A protein surface built mostly from beta strands offers a binder few obvious pockets. At this site on an ACT domain-containing protein from Rhodospirillales, nonpolar patches lay among acidic and basic side chains, so an antibody Fv had to cover the patches while accommodating both kinds of charge. All structures and binding effects described here came from computation, not measurement.

Target sequence: MSLTPFRSAATEPQSSTACFSVHAVADAGVMPRVMEAFAKRGLVPTTWYSTVRNVQRDDLQIDIQVRDMHHDQREKLAAALRRIVGVEVVLTAEKDAVALSA

Starting Fv: VH: EVQLVQSGAEVKKPGASVKVSCKASGYTFTDANIYWVRQAPGQGLEWIGEILPRFGATNFNEKFKSRATLTVDTSTSTAYLELSSLRSEDTAVYYCARDYDVPYWGQGTLVTVSS VL: DIQMTQSPSSLSASVGDRVTITCKASQNIRKYLAWFQQKPGKAPKGLIYSASKLESGVPSRFSGSGSGTDFTLTISSLQPEDFATYYCQQQLQQPRTFGQGTKVEIK

Computed backbone of the complex, before any changes:
Amino acid sequence: MSLTPFRSAATEPQSSTACFSVHAVADAGVMPRVMEAFAKRGLVPTTWYSTVRNVQRDDLQIDIQVRDMHHDQREKLAAALRRIVGVEVVLTAEKDAVALSA
Amino acid sequence: EVQLVQSGAEVKKPGASVKVSCKASGYTFTDANIYWVRQAPGQGLEWIGEILPRFGATNFNEKFKSRATLTVDTSTSTAYLELSSLRSEDTAVYYCARDYDVPYWGQGTLVTVSS
Amino acid sequence: DIQMTQSPSSLSASVGDRVTITCKASQNIRKYLAWFQQKPGKAPKGLIYSASKLESGVPSRFSGSGSGTDFTLTISSLQPEDFATYYCQQQLQQPRTFGQGTKVEIK
């Protein structure tokens, strides 16, 4: 049997739902490039919401949710997204079962 | 026009918790993040963390991660900051701000922690 | 964390003077820098975003420049309503750190 020893400490890697808010120029190529960053990592977004918020500024916002991502994976993906042409700001967050207060 | 209206001043004892509200209007609440900043008397601005209202997802400054909770109620377009285990150095004005290209700030909420 | 250092910490100037405030980032933040104005007892107000773009309703005497690590806020002709504390904030990544502030006082 090759089961990894069970961790009882704060090192449990219980993944959380990763969230990204990508703010970019409203250029037709941006969404495909952002989507490719997930696809080439074998990630399927569980939610994808895009909107053009300010037509005068050509502001594209893409809000993305992906299940089962560790903190380090999320930060690395956020950095990759920031390098995409047309992407201006990438905000990242997590959505997990916050320890219940009791 | 965009408005962020915060709850009133609070006085707390060390060890207590405080919950500050921030009611947003004038825009679609789920389209922009809300972040929180504090300013101790005579000091500069310190970023606490932010919440993405569409998902309820959060990101914190490590300094606050163990004591701060950010939540939203999308039905009332209201964001909340809860800070626990208060100390005297937590005395500050707490601001909410709408994120992205046109930052709008709440008026601030003074939280005083004294014995 | 990206550290933001403002210079000077304070300055005194006369109405009509040209005022320059600088902000230095501890690492490359490209153009993702904002400037805020804060008057006593008030919340901060946005002035500049993306290093050089004026927020709506901000007087044209305010301008921002720079990219990478070195940024400047300039007030071309100081007015009585401009004495305040000015902050820069990097917006490239979280945590979104602020400079320590620059207090502008009228002589």
């Amino acid at each position: 049997m090759s089961l990894t020893p069970f961790r009882s400490a704060a090192t449990e890697p219980q993944s959380s739902t990763a969230c990204f808010s990508v703010h970019a120029v409203a250029d037709a190529g941006v969404m495909p490039r952002v989507m490719e960053a997930f696809a080439k990592r074998g990630l399927v977004p569980t939610t994808w919401y895009s909107t053009v918020r300010n037509v005068q500024r050509d502001d594209l916002q893409i809000d993305i949710q992906v299940r089962d991502m560790h903190h380090d994976q999320r930060e690395k993906l956020a950095a990759a997204l920031r390098r995409i042409v047309g992407v201006e700001v990438v905000l990242t967050a997590e959505k997990d079962a916050v320890a219940l207060s009791a | 026009e965009v408005q962020l209206v915060q709850s009133g001043a609070e006085v707390k004892k060390p060890g207590a918790s405080v919950k500050v509200s921030c009611k947003a209007s004038g825009y679609t609440f789920t389209d922009a993040n809300i972040y929180w900043v504090r300013q101790a008397p005579g000091q500069g601005l310190e970023w606490i963390g932010e919440i993405l209202p569409r998902f309820g997802a959060t990101n914190f400054n490590e300094k606050f991660k163990s004591r701060a909770t950010l939540t939203v109620d999308t039905s009332t377009s209201t964001a909340y900051l809860e800070l626990s285990s208060l100390r005297s150095e937590d005395t500050a004005v707490y601001y909410c701000a709408r994120d992205y290209d046109v930052p709008y700030w709440g008026q601030g909420t003074l939280v005083t922690v004294s014995s | 964390d990206i550290q933001m250092t403002q210079s000077p910490s304070s300055l005194s100037a006369s109405v009509g003077d040209r005022v320059t405030i600088t902000c230095k980032a501890s690492q490359n933040i490209r153009k993702y820098l904002a400037w805020f104005q804060q008057k006593p007892g008030k919340a901060p107000k946005g002035l500049i975003y993306s290093a050089s773009k004026l927020e709506s309703g901000v007087p044209s005497r305010f301008s921002g420049s720079g990219s990478g690590t070195d940024f400047t806020l300039t007030i071309s002709s100081l007015q009585p309503e401009d004495f305040a504390t000015y902050y820069c904030q990097q917006q490239l990544q979280q945590p979104r750190t602020f400079g320590q502030g620059t207090k502008v006082e009228i002589k």

Numbering ran sequentially along each chain, and residues without a VH or VL label belong to the target. Each candidate was built on, and compared with, the best design so far, called the parent.

## Candidate 1: VH position 54

Replacing VH Arg54 with Gly was computed to be strongly unfavorable. In CDR-H2, the arginine had rested against Tyr49 and formed a salt bridge with Asp63. Glycine could supply neither interaction, a likely reason for the loss, although the candidate could not be placed reliably on the target.

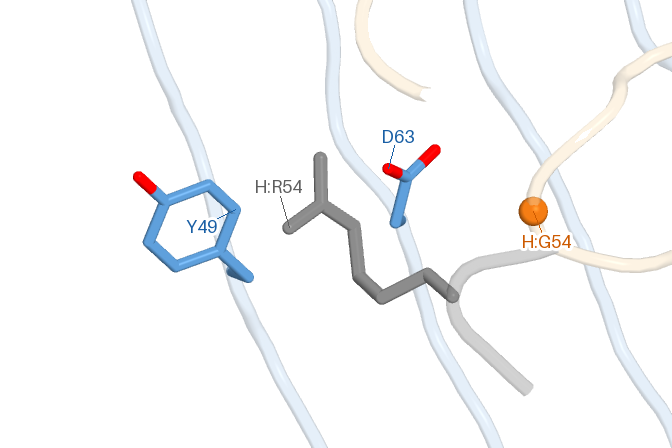
VH Arg54 to Gly beside Tyr49 and Asp63, with the old side chain gray, the new one orange and target residues blue. In every panel, a dashed line is a polar contact in that particular model; the text counts only contacts that most of the models share.

## Candidate 2: VH position 55

With VH Phe55 changed to Tyr, the Fv was predicted to bind far worse. The CDR-H2 phenyl ring had nestled among Cys19, Thr47, Asp63, Ile64 and Gln65. An added hydroxyl needs room and a hydrogen-bond partner, and perhaps found neither; the modelled complex was too uncertain to tell.

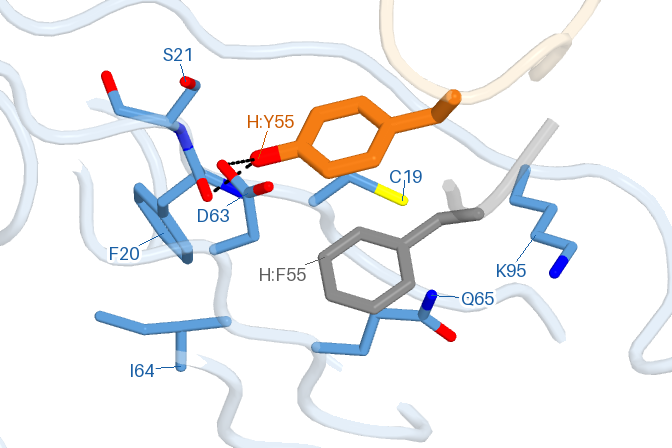
VH Phe55 to Tyr near Cys19, Asp63, Ile64 and Gln65.

## Candidate 3: VH position 100

VH Tyr100 to Glu lowered predicted affinity sharply. This CDR-H3 tyrosine had contacted His23, Arg53 and Asp59, hydrogen bonding to the last. No dependable binding geometry emerged, but glutamate would have removed the aromatic surface and could have repelled Asp59.

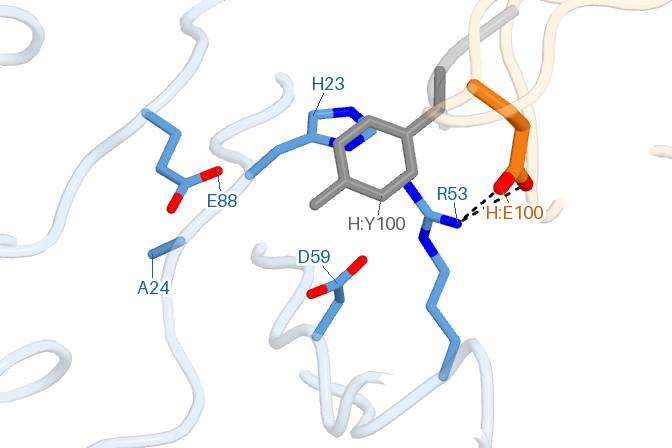
VH Tyr100 to Glu near His23, Arg53 and Asp59.

## Candidate 4: VH position 52

For VH Leu52 to Tyr, the predicted effect was strongly negative. The leucine, in CDR-H2, had lain against Ser21 and Ala93. A long, rigid ring may not have fitted so close to the strands, though its placement remained unresolved.

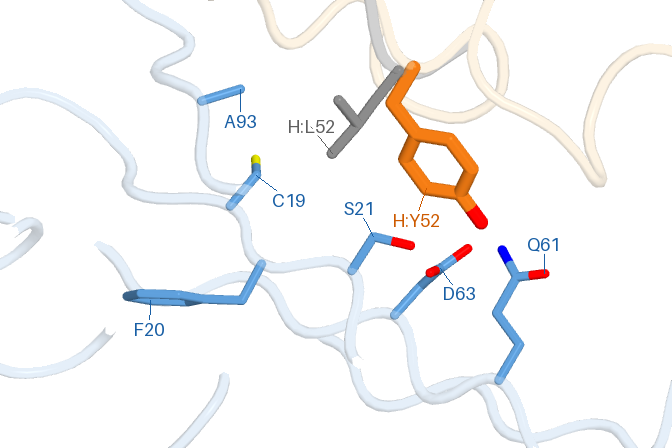
VH Leu52 to Tyr, overlaid on the parent's pose, near Ser21 and Ala93.

## Candidate 5: VH position 57

Predicted affinity fell steeply when VH Ala57 became Met. The small CDR-H2 alanine had fitted against Cys19, Ala93, Glu94 and Lys95. Methionine gave no trustworthy model of the complex, plausibly because it overfilled that space.

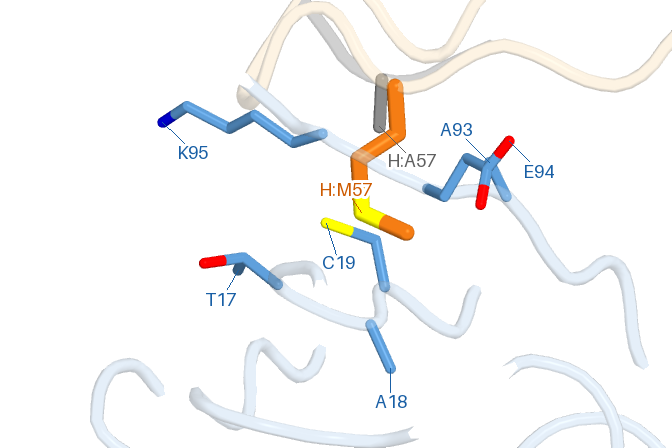
VH Ala57 to Met, overlaid on the parent's pose, near Cys19, Ala93, Glu94 and Lys95.

## Candidate 6: VH positions 31, 54 and 58

VH Asp31 to Thr, VH Arg54 to Glu and VH Thr58 to Glu were together computed to be highly unfavorable. VH Asp31 and VH Thr58 had used their backbones to hydrogen bond with Gln61 and Glu94, respectively. Reversing the charge facing Asp63 was an obvious suspect, but the pose was uncertain and the replacements could not be judged separately.

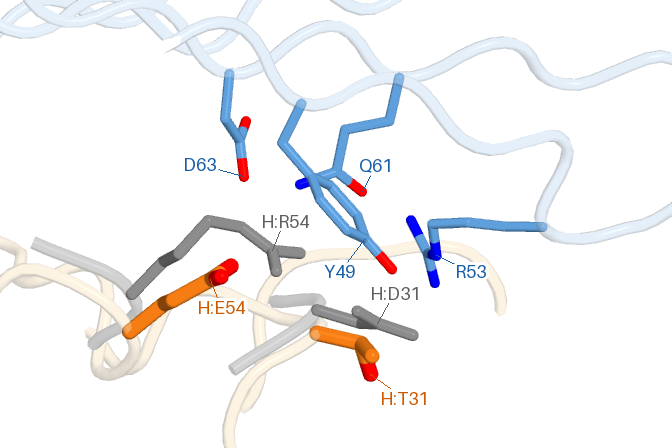
VH Arg54 to Glu and VH Asp31 to Thr, overlaid on the parent's pose, near Tyr49, Gln61 and Asp63.

## Candidate 7: VH positions 31 and 103, VL position 92

Combining VH Asp31 to Ser, VH Pro103 to Val and VL Leu92 to Trp increased predicted affinity, and this candidate became the parent. In CDR-L3, a backbone hydrogen bond to Arg82 gave way to packing by the tryptophan, whose broad ring suits an arginine side chain. The CDR-H1 serine only grazed Gln61, and VH position 103 had no consistent contact before or after.

Elsewhere, VH Asn59 and VL Gln94 gained hydrogen bonds to Thr92, while VH Asn59 lost contact with Ala93. No single replacement could be credited.

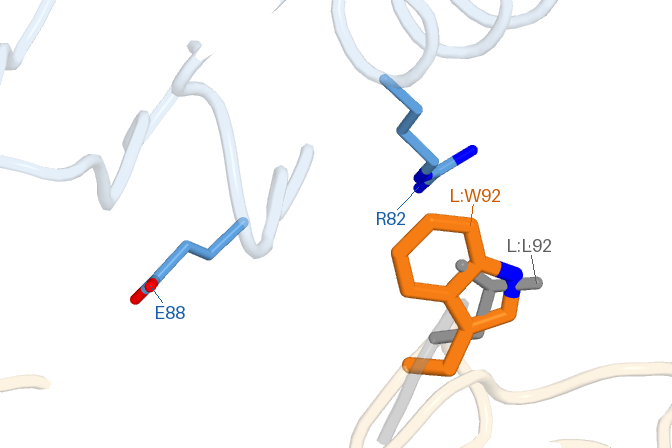
VL Leu92 to Trp beside Arg82 and Glu88.

## Candidate 8: VH position 101

After VH Asp101 to Gly, the Fv was predicted to bind better, so the glycine was carried forward. The CDR-H3 aspartate had paired with Arg53 and leaned on Arg57, but also sat near the like charge of Asp59. Glycine scarcely reached Arg53, while VH Tyr100 gained contact with Val55. The aspartate's awkward placement may have cost more than its salt bridge returned.

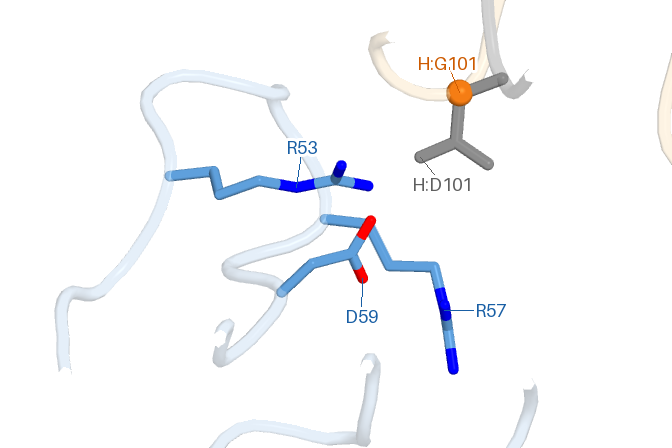
VH Asp101 to Gly near Arg53, Arg57 and Asp59.

## Candidate 9: VH position 54

Predicted affinity was much lower with VH Arg54 changed to Ile. Isoleucine still touched Tyr49 and Asp63 but could not form the salt bridge. VH Phe55 also lost a backbone hydrogen bond to Lys95, and VH Tyr100 its Val55 contact. Alongside the glycine result, this suggested that nonpolar bulk could not stand in for the positive charge.

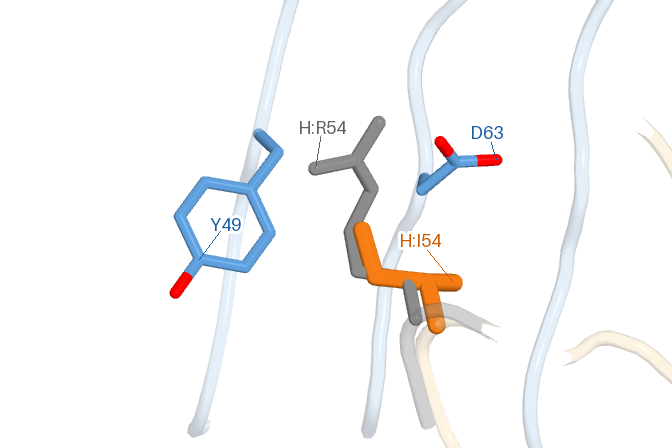
VH Arg54 to Ile beside Tyr49 and Asp63.

## Candidate 10: VL position 32

VL Tyr32 to Pro had a positive predicted effect and gave the next parent. The CDR-L1 tyrosine had covered Glu88 and Val89, whereas proline touched only Val89, and VH Tyr100 lost contact with Val55. These losses did not explain the gain. Proline's nonpolar ring suits a valine neighbor and may also have steadied the loop.

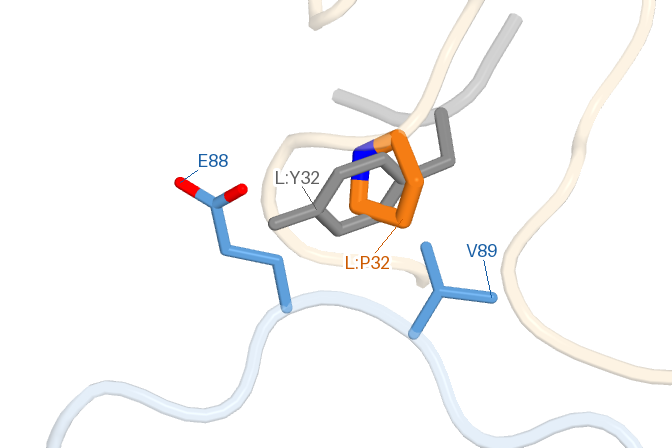
VL Tyr32 to Pro beside Glu88 and Val89.

## Candidate 11: VH position 33

The candidate carrying VH Asn33 to Lys was predicted to bind much worse. The CDR-H1 asparagine had only brushed Ser21, His23 and Leu91. Lysine hydrogen bonded to Ser21, His23 and Gln61 and lay against Leu91, while VH Arg54 lost its packing against Asp63. The new bonds probably failed to repay the cost of burying a charge without an acidic partner.

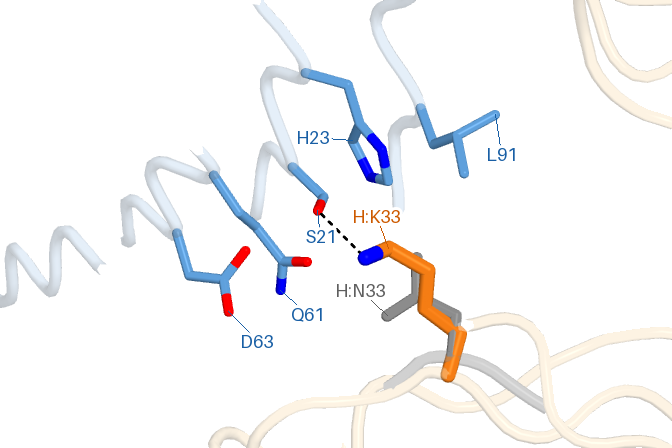
VH Asn33 to Lys among Ser21, His23, Gln61, Asp63 and Leu91.

## Candidate 12: VH positions 50 and 55, VL position 30

With VH Glu50 to Leu, VH Phe55 to Leu and VL Arg30 to Tyr, predicted affinity decreased. VH Leu50 made firmer contact with Leu91 than the glutamate had. VH Leu55 kept Cys19, Thr47, Asp63 and the backbone bond to Lys95, but no longer reached Ile64 or Gln65. In CDR-L1, the hydrogen bond from VL Arg30 to the Arg82 backbone disappeared, and tyrosine found no lasting partner.

VH Leu52 gained contact with Ser21, and VH Asn59 traded a Thr92 hydrogen bond for Ala93 packing. The losses apparently outweighed the gains, though each replacement's share was unknown.

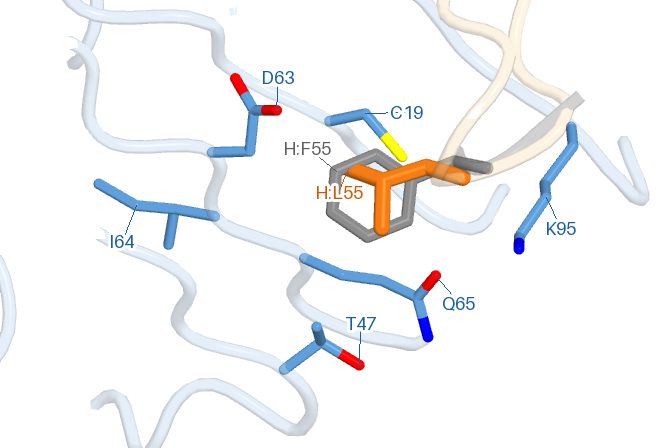
VH Phe55 to Leu near Cys19, Thr47, Asp63, Ile64 and Gln65.

## Candidate 13: VH position 101

VH Gly101 to Glu left predicted affinity essentially unchanged, and glycine stayed. Where glycine had hardly touched Arg53 and Arg57, glutamate formed a salt bridge with Arg57 but approached the acidic Asp59 and Glu88. Attraction and repulsion may have cancelled. An acid was therefore tolerated here, perhaps because the longer side chain placed its charge better than aspartate had.

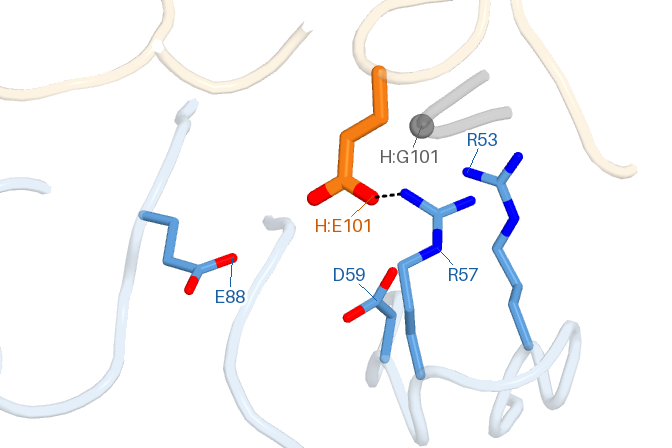
VH Gly101 to Glu among Arg53, Arg57, Asp59 and Glu88.

## Candidate 14: VH position 57

Changing VH Ala57 to Leu was computed to be very unfavorable. The pose shifted: leucine kept Cys19 and Ala93 but exchanged Glu94 and Lys95 for Phe20, Ser21, Leu91 and Thr92. The backbone bonds from VH Phe55 to Lys95 and VH Thr58 to Glu94 broke, and VH Leu52 left Ala93. Like the methionine result, this implied that extra bulk kept CDR-H2 from seating properly.

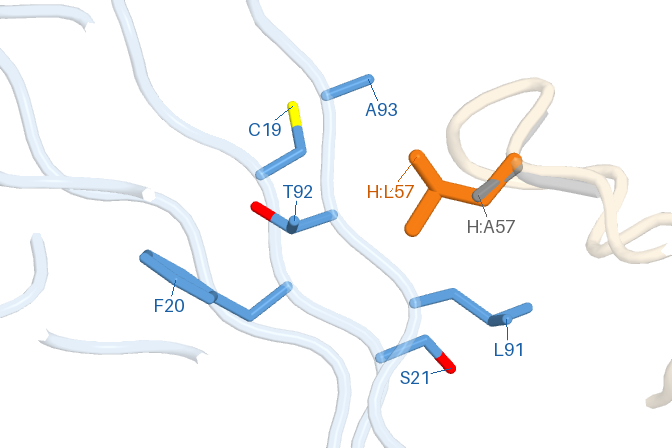
VH Ala57 to Leu, with the parent overlaid on the new pose, near Cys19, Phe20, Ser21, Leu91, Thr92 and Ala93.

## Candidate 15: VH position 56

The predicted effect of VH Gly56 to Ala was neutral, and the parent was retained. Both residues merely skimmed Lys95, although VH Ala57 lost its contact with that lysine. The added methyl group in CDR-H2 seemed to have little to engage.

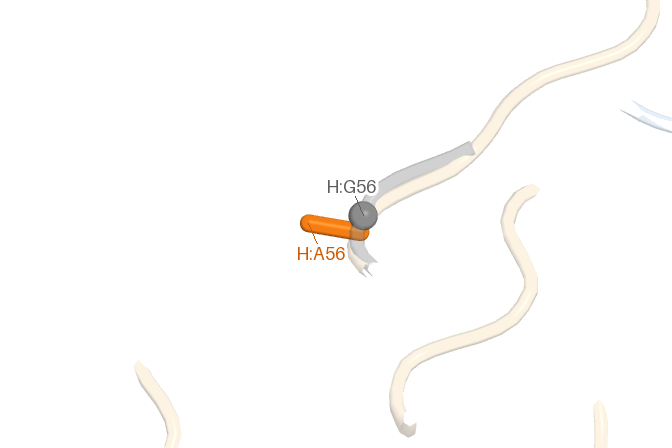
VH Gly56 to Ala, with no target residue close enough to be drawn.

## What the predictions favored

The best design was candidate 10, with a confidently modelled interface and far higher predicted affinity than the starting Fv. It carried VH Asp31 to Ser, VH Asp101 to Gly, VH Pro103 to Val, VL Tyr32 to Pro and VL Leu92 to Trp.

Final Fv: VH: EVQLVQSGAEVKKPGASVKVSCKASGYTFTSANIYWVRQAPGQGLEWIGEILPRFGATNFNEKFKSRATLTVDTSTSTAYLELSSLRSEDTAVYYCARDYGVVYWGQGTLVTVSS VL: DIQMTQSPSSLSASVGDRVTITCKASQNIRKPLAWFQQKPGKAPKGLIYSASKLESGVPSRFSGSGSGTDFTLTISSLQPEDFATYYCQQQWQQPRTFGQGTKVEIK

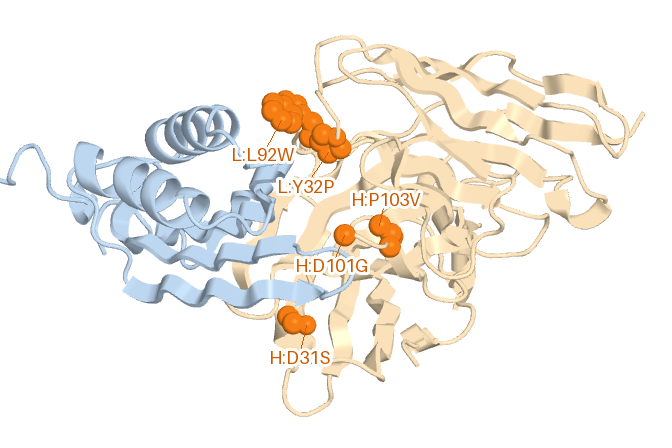
The final complex, with the target pale blue, the Fv pale orange and side chains that differ from the start as orange spheres.

The predictions favored an intact CDR-H2: arginine at VH 54 facing Asp63, phenylalanine at VH 55, leucine at VH 52 and a small alanine at VH 57, with backbone bonds to Glu94 and Lys95. Tyrosine at VH 100, against Arg53, was preferred over an acid. VH Asn59 and VL Gln94 supplied hydrogen bonds to Thr92, and VL Tyr49 one to Arg57, though none was varied.

Gains came from glycine at VH 101, where glutamate later did about as well, and from proline at VL 32 against Val89. Tryptophan at VL 92 against Arg82 was supported only as part of a combination. The predictions argued against enlarging VH 52, 55 or 57, removing the positive charge at VH 54, or burying a lysine at VH 33, even when the new side chain made more contacts.